Designing a minibinder against a Burkholderia cupin

A phenylalanine on one of this cupin's β-strands anchored the site, with both interface helices of the 89-residue starting binder resting against it. The binder's first strand paired with a neighboring target strand. All structures and binding effects described here were calculated, and none was measured.

Target sequence: MGAAAGHDAHRPKSIAAGVAPKKMLPFIVRPPHDFAASTFREHDGEEFLFVHKGRIEIEFPNETVQLKAGDSVYFNALIPHRTRSLGTTQAEILVIVSHED

Starting binder: MSEIKIIKNSEPAEILAEVAYVVLKLKEDDMPEEEANEMLERFRETLKEIVKESKESNDETTQIFIEFFEKLAELLEELLEEKKQEEKQ

The predicted pose of the binder on its target:
Amino acid sequence: MGAAAGHDAHRPKSIAAGVAPKKMLPFIVRPPHDFAASTFREHDGEEFLFVHKGRIEIEFPNETVQLKAGDSVYFNALIPHRTRSLGTTQAEILVIVSHED
Amino acid sequence: MSEIKIIKNSEPAEILAEVAYVVLKLKEDDMPEEEANEMLERFRETLKEIVKESKESNDETTQIFIEFFEKLAELLEELLEEKKQEEKQ
């Protein structure tokens, strides 16, 4: 139970933690070139990944996918995944994580 | 289960990315609230046209874009409302 958004000091944030969690979070990610510097990640929700700059490789347990600028991928984020930049350009990707209600 | 969908060079995907960038810019105070509102309205109109054009394909990808867009739009609206309250007080 957290603090309220206002300044109701006692148990106010427990109401915010109930049924209105943040459902979607965007991030900018710049993957390393070497998978040895990256670990498989998994998290609740769904993930939409868009390549803004460069090229990347995404490794899933049973397949590996290469994407270039303008490409995207959508997947269940509980599927383990890791990403690396390809070529000499540092890739920049937009990752949008959506949580289910 | 293999629920991985690869989407190559897609206008709906680019629109999603643009909305997300607006969210990030607004969070960093790098964009005026009025501009963010105008862009959100334009994104909504553009997405409606894209959905209308894709009706004949009825692909699952379009539904994914709609769901993500609506959640991003909701997040953006919440952010704009939050900033409006902060400026008043």

Each candidate was built on the template, meaning the best design up to that point, and compared with it. Swaps always refer to binder residues.

1. I6N+L72W changed strand residue I6, which lay against target V65 and V73, and helix 3 residue L72, which met target M24 and I96. The model predicted much looser binding, and the template stayed. No reliable bound arrangement emerged. A polar group on a greasy patch or an oversized ring could each have been responsible.

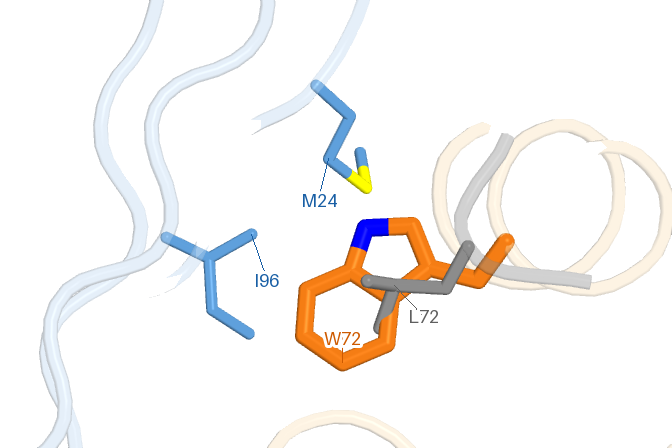
L72W near target M24 and I96, with the variant overlaid on the earlier pose, the old side chain gray, the new one orange and target residues blue. These views use one predicted model apiece and draw its polar contacts as dashes; a bond that most other predictions lack is treated as absent in the text.

2. K5I+K71Y replaced K5, which paired backbones with target Y74 and leaned on it, and K71, which touched target M24 and hydrogen-bonded to S98. Predicted association seemed to deteriorate, so neither swap was kept. I5 preserved the strand contacts, while Y71 traded the S98 bond for contact with target K23 and a bond to the M24 backbone. Binder Y21, F68 and L72 also lost contacts, suggesting disturbed packing nearby.

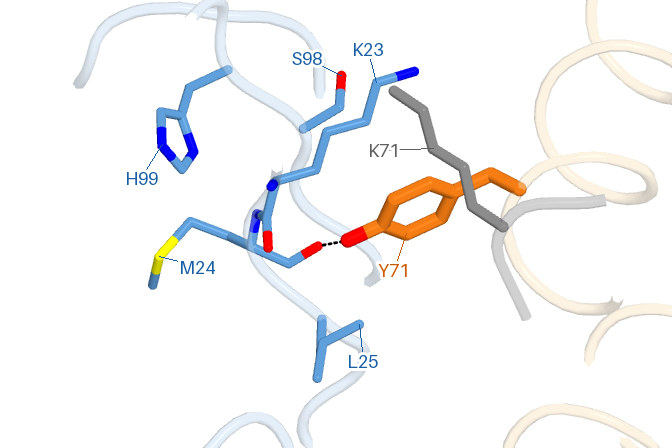
K71Y with target K23, M24, L25, S98 and H99.

3. L24A+L75Q altered L24 in helix 1, which covered target P26 and I28, and L75 in helix 3, which grazed target M24 and P26. This binder was predicted to underperform the template and was dropped. A24 reached only I28. Q75 bonded to the target M24 backbone, but that apparently could not offset the lost packing and the loss of binder K71's bond to target S98.

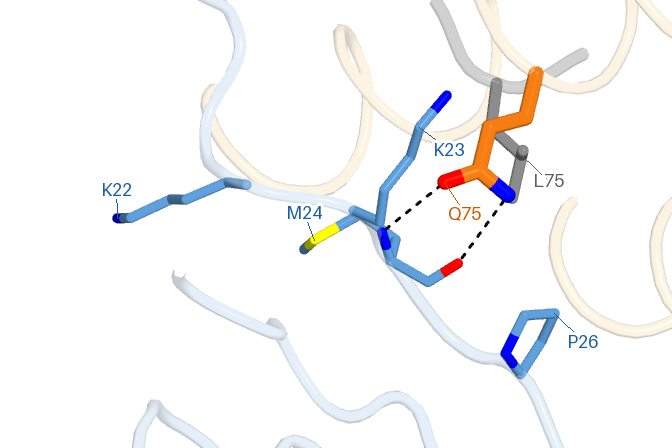
L75Q with target K22, K23, M24 and P26.

4. E3D shortened a strand residue that brushed target Y74, F75, N76 and I79. In the model it left complex formation essentially unaffected, and E3 stayed. D3 formed a backbone hydrogen bond with target N76, and binder K71 gained a salt bridge to target E100. Both lay at the margins, where competing water may have limited their worth.

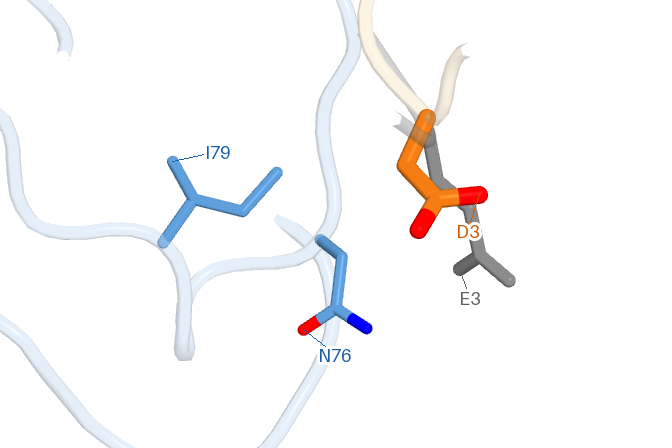
E3D beside target N76 and I79.

5. Y21L replaced the helix 1 ring lying across target I28, H52 and L94. The candidate was predicted to roughly match the template and was not adopted. L21 retained only L94, while binder A13 picked up target F50 and binder E78 formed a salt bridge with target K22. Either those gains compensated or the ring's extra reach mattered little.

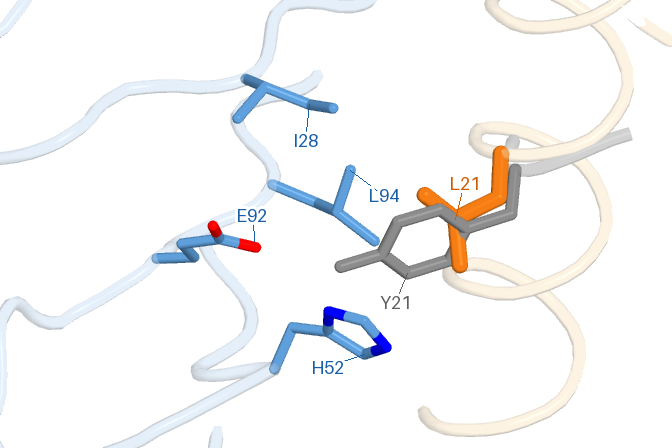
Y21L with target I28, H52, E92 and L94.

6. Y21V+K71T shortened that same tyrosine along with the lysine that reached target M24 and S98. The result was a predicted loss of affinity, and the template stood. V21 kept L94 and T71 kept M24, but the S98 bond disappeared, as did binder A20's contact with target L94 and F68's with target E46. Two smaller side chains may have loosened the fit, though their shares could not be separated.

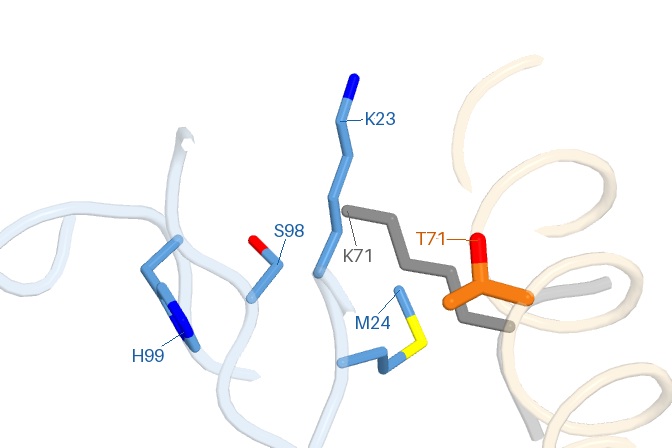
K71T with target K23, M24, S98 and H99.

7. A13Q+E14M changed adjacent helix 1 residues, which sat on target F48 and F50, respectively. With these introduced, the prediction was far looser binding, and both were discarded. The model could not place this binder with confidence. Glutamine may have been too large for the alanine's space, but the methionine could also have contributed.

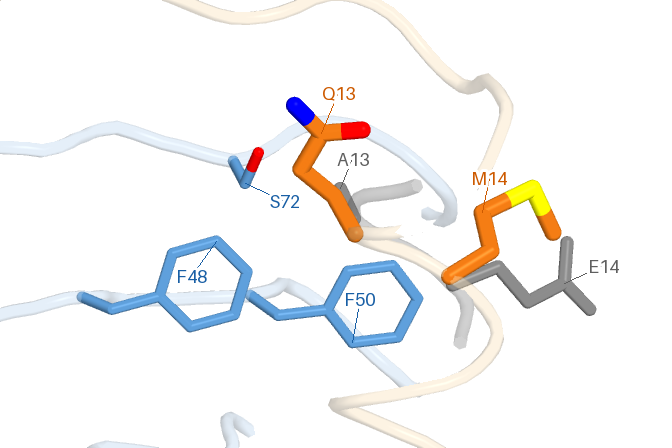
A13Q+E14M with target F48, F50 and S72.

8. L72M exchanged the leucine against target M24 and I96 for an unbranched side chain. Modelled association seemed to improve, and this became the template. M72 touched the same partners, so the contacts alone did not explain the gain. Flexible methionine plausibly settled between them more comfortably than leucine or the rigid tryptophan in candidate 1.

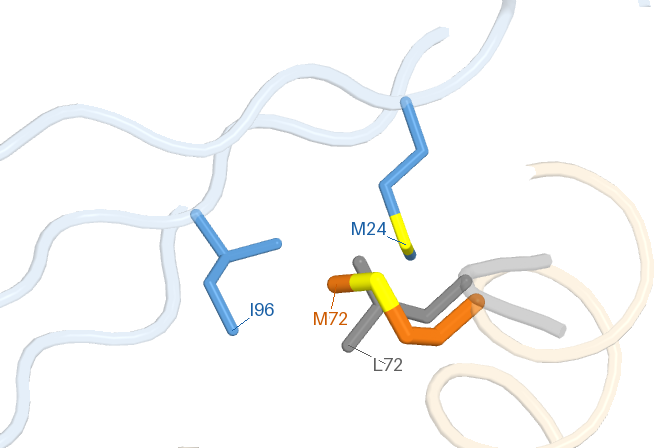
L72M with target M24 and I96.

9. S2N changed an N-terminal residue with no persistent target contact. This binder was expected to perform about like the template, so S2 remained. N2 only skimmed target I79, and exchanging small polar groups at a loose end probably altered little.

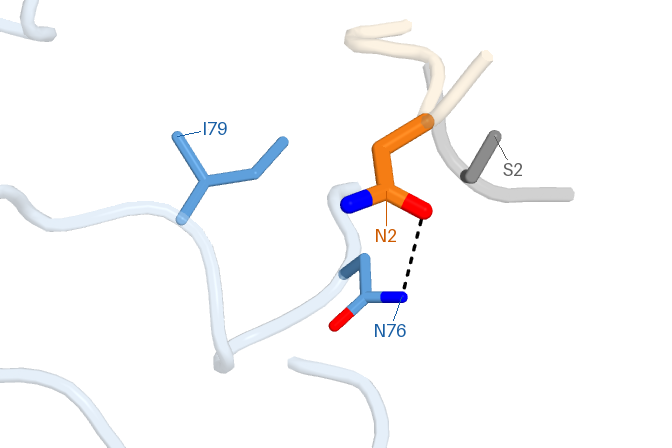
S2N near target N76 and I79.

10. A13L enlarged the alanine that, in this template, lightly touched target F48, F50 and S72. The model indicated that it strongly disfavored complex formation, and it was rejected. L13 brushed only S72. Binder F65 gained target Y74, but I6 lost target V73, I7 lost a hydrogen bond to target S72, and K71 lost one to the target H99 backbone. Together with candidate 7, this suggested that bulk at position 13 pushed the binder out of place, whether polar or greasy.

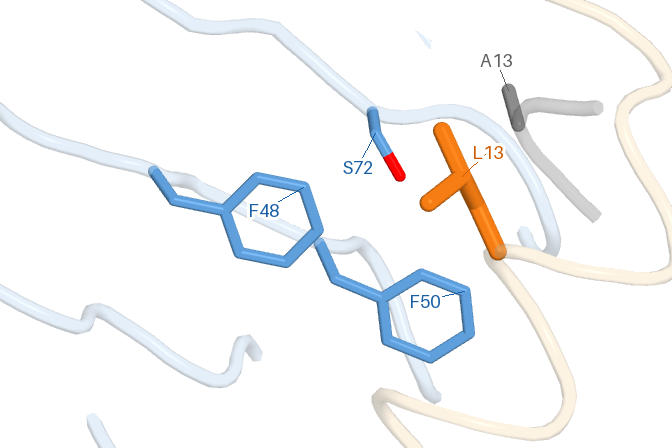
A13L with target F48, F50 and S72.

11. F68W+E82L changed two helix 3 residues. F68 sat among target M24, E46, F48, Y74, I96 and S98, whereas E82 just reached target K22. The pair was predicted to outperform the template and was carried forward. W68 kept the phenylalanine's partners and added target E47, while L82 made no lasting target contact. Binder I7 gained target V73 and M72 gained target P26. Binder E67 no longer sat close to the like-charged target E46, although hydrogen bonds from I7 and K71 were lost. Fuller packing by the indole was the likeliest explanation, but neither swap was tested alone.

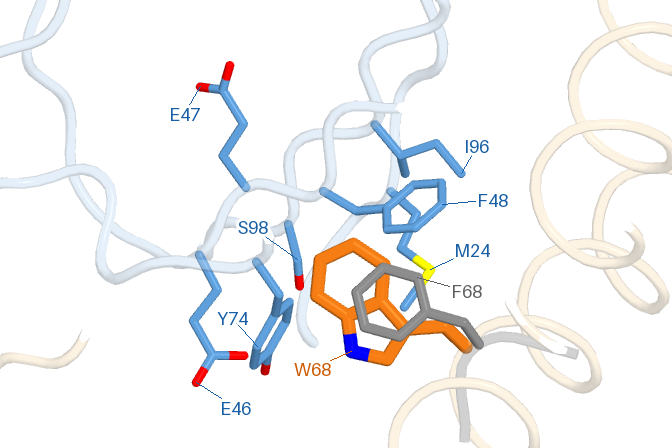
F68W with target M24, E46, E47, F48, Y74, I96 and S98, with the old binder overlaid on the new pose.

12. E38K reversed a charge on helix 2, away from the target. Predicted affinity fell, and E38 was retained. K38 made no steady contact either, so nothing direct explained the result. Among scattered gains and losses, binder I7, F65 and M72 lost target V73, F48 and P26, respectively, hinting at an indirect shift.

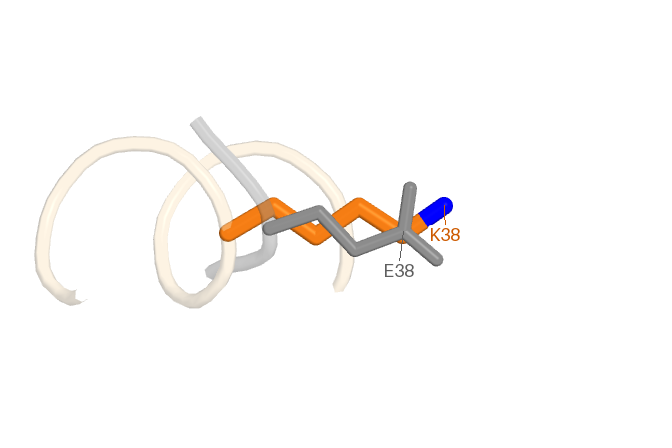
E38K, with no target residue near enough to be drawn.

13. I7M+Y21L revisited the tyrosine over target I28, H52 and L94 and changed I7, which paired backbones with target S72 and touched V73. Computed binding held about steady, leaving the template in place. M7 kept those interactions and added packing against S72, while L21 again held only L94. Since Y21L had been neutral alone, I7M was probably near neutral too.

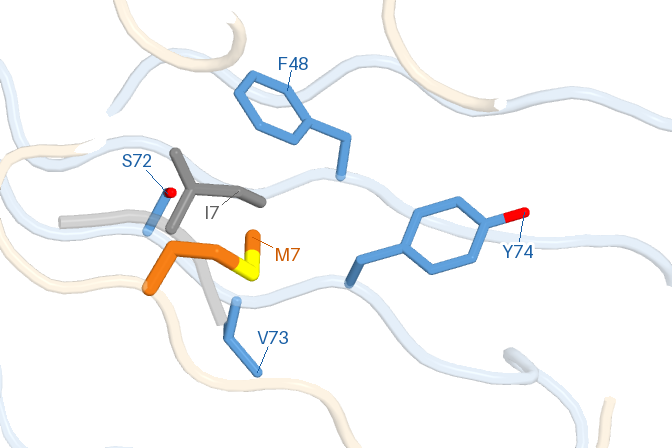
I7M with target F48, S72, V73 and Y74.

14. K5Y+I7M changed the strand residues paired with target Y74 and S72. Association in the model seemed to weaken, and the candidate was set aside. Both backbone pairings survived, Y5 still leaned on Y74, and M7 touched target S72, V73 and Y74, so the contacts showed no clear defect. Candidate 13 made K5Y the likelier cause, perhaps through crowding when combined with M7.

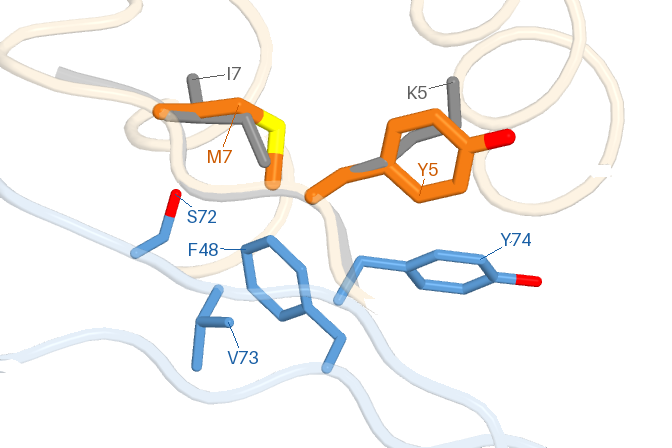
I7M+K5Y with target F48, S72, V73 and Y74.

15. L75A+Q85F replaced L75, in slight contact with target M24, and Q85, which had no regular target partner. This binder fell short of the template in the prediction and was not kept. A75 still grazed M24, and F85 found no partner. Binder K8 and N9 gained hydrogen bonds, but I7 lost target V73 and M72 lost target P26. L75 may have supported the neighboring packing, though the new phenylalanine could also have been at fault.

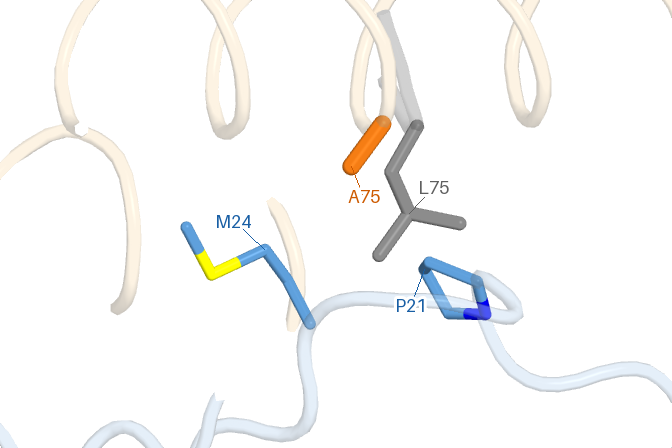
L75A near target P21 and M24, with the old binder overlaid on the new pose.

16. I6L+L24F changed I6, resting on target V65, and L24, spanning target P26, F27 and I28. The pair was predicted to disfavor complex formation, so the template remained. L6 added target V73 and F24 kept the leucine's partners, which left the decline unexplained by contacts. Leucine's lower preference for strands or a poorly fitting ring were both possible causes.

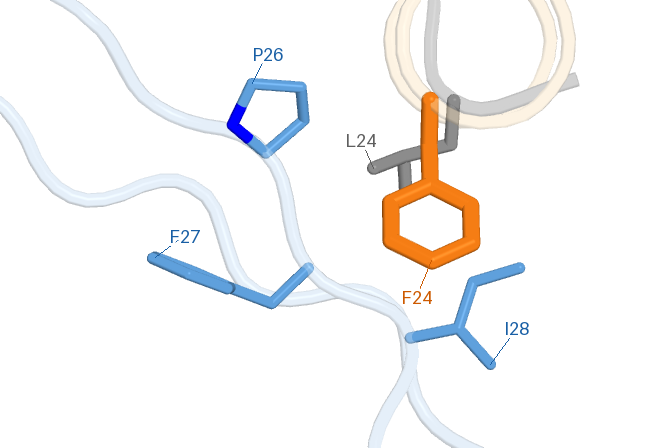
L24F with target P26, F27 and I28, with the old binder overlaid on the new pose.

17. K5M+W68I replaced the lysine on target Y74 and the tryptophan nestled among target M24, E46, E47, F48, Y74, I96 and S98. The candidate was predicted to trail the template by a wide margin and was discarded. M5 kept its backbone bond but stopped packing on Y74. I68 no longer reached E46, E47 or S98. An underfilled pocket was a plausible main cause, although K5M could have added to it.

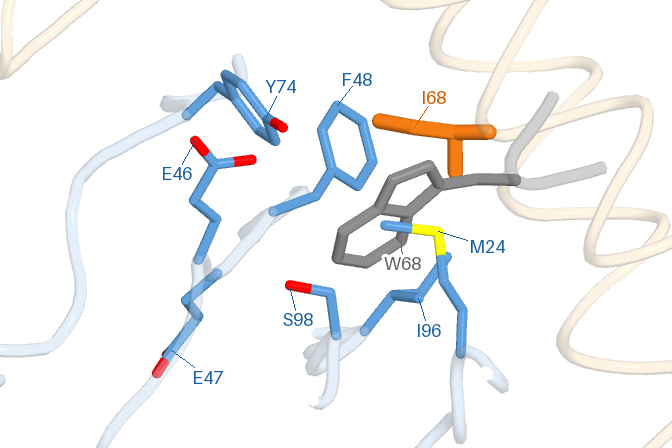
W68I with target M24, E46, E47, F48, Y74, I96 and S98.

18. A20G removed the helix 1 methyl group seated on target L94 and I96. Expected affinity dropped, and A20 stayed. G20 only skimmed target P26 and L94, and binder I7, F65 and M72 lost packing as in candidate 12. Glycine probably left a small cavity and made the helix less stable.

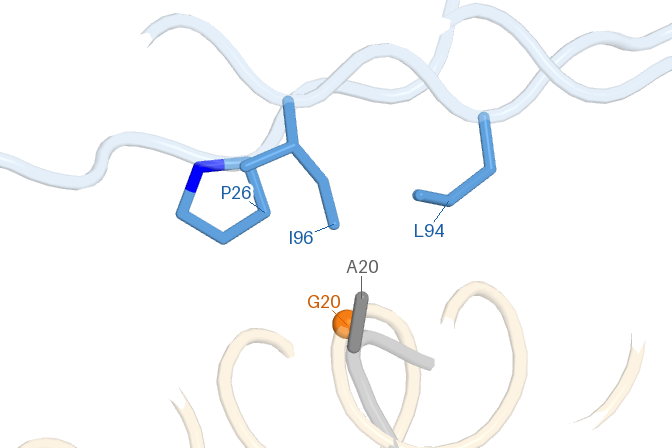
A20G with target P26, L94 and I96.

The best design was candidate 11, carrying F68W+L72M+E82L. It was predicted to bind better than the starting binder, and its interface was modelled with confidence.

Final binder: MSEIKIIKNSEPAEILAEVAYVVLKLKEDDMPEEEANEMLERFRETLKEIVKESKESNDETTQIFIEWFEKMAELLEELLELKKQEEKQ

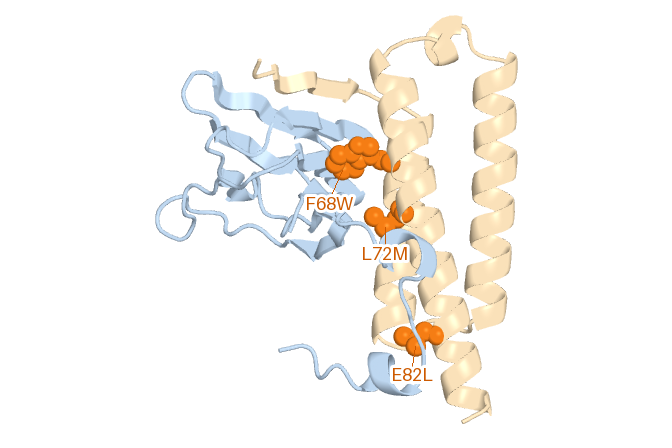
The final complex, with the target pale blue, the binder pale orange and side chains differing from the start as orange spheres.

Overall, the predictions favored a paired strand beside closely fitted hydrophobic helices. Binder E3, K5 and I7 made backbone bonds to target N76, Y74 and S72. Binder I4 covered target F60, F75 and I79, I6 met target V65, and K8 formed a salt bridge with target D71. Every candidate replacing K5 or I6 did worse, though always with a second swap present.

On helix 3, the predictions favored a large aromatic at position 68, filling the space around target F48, Y74 and I96, and flexible methionine at 72 against target M24 and I96. On helix 1, they favored alanine at 13 over target F48 and at 20 over target L94 and I96. Leucine at 24 was never bettered, and position 21 accepted tyrosine or leucine. The changes to avoid were bulk at 13, glycine at 20, the distant E38K and probably a smaller side chain at 68. Extra polar contacts at the rim did not by themselves improve predicted binding.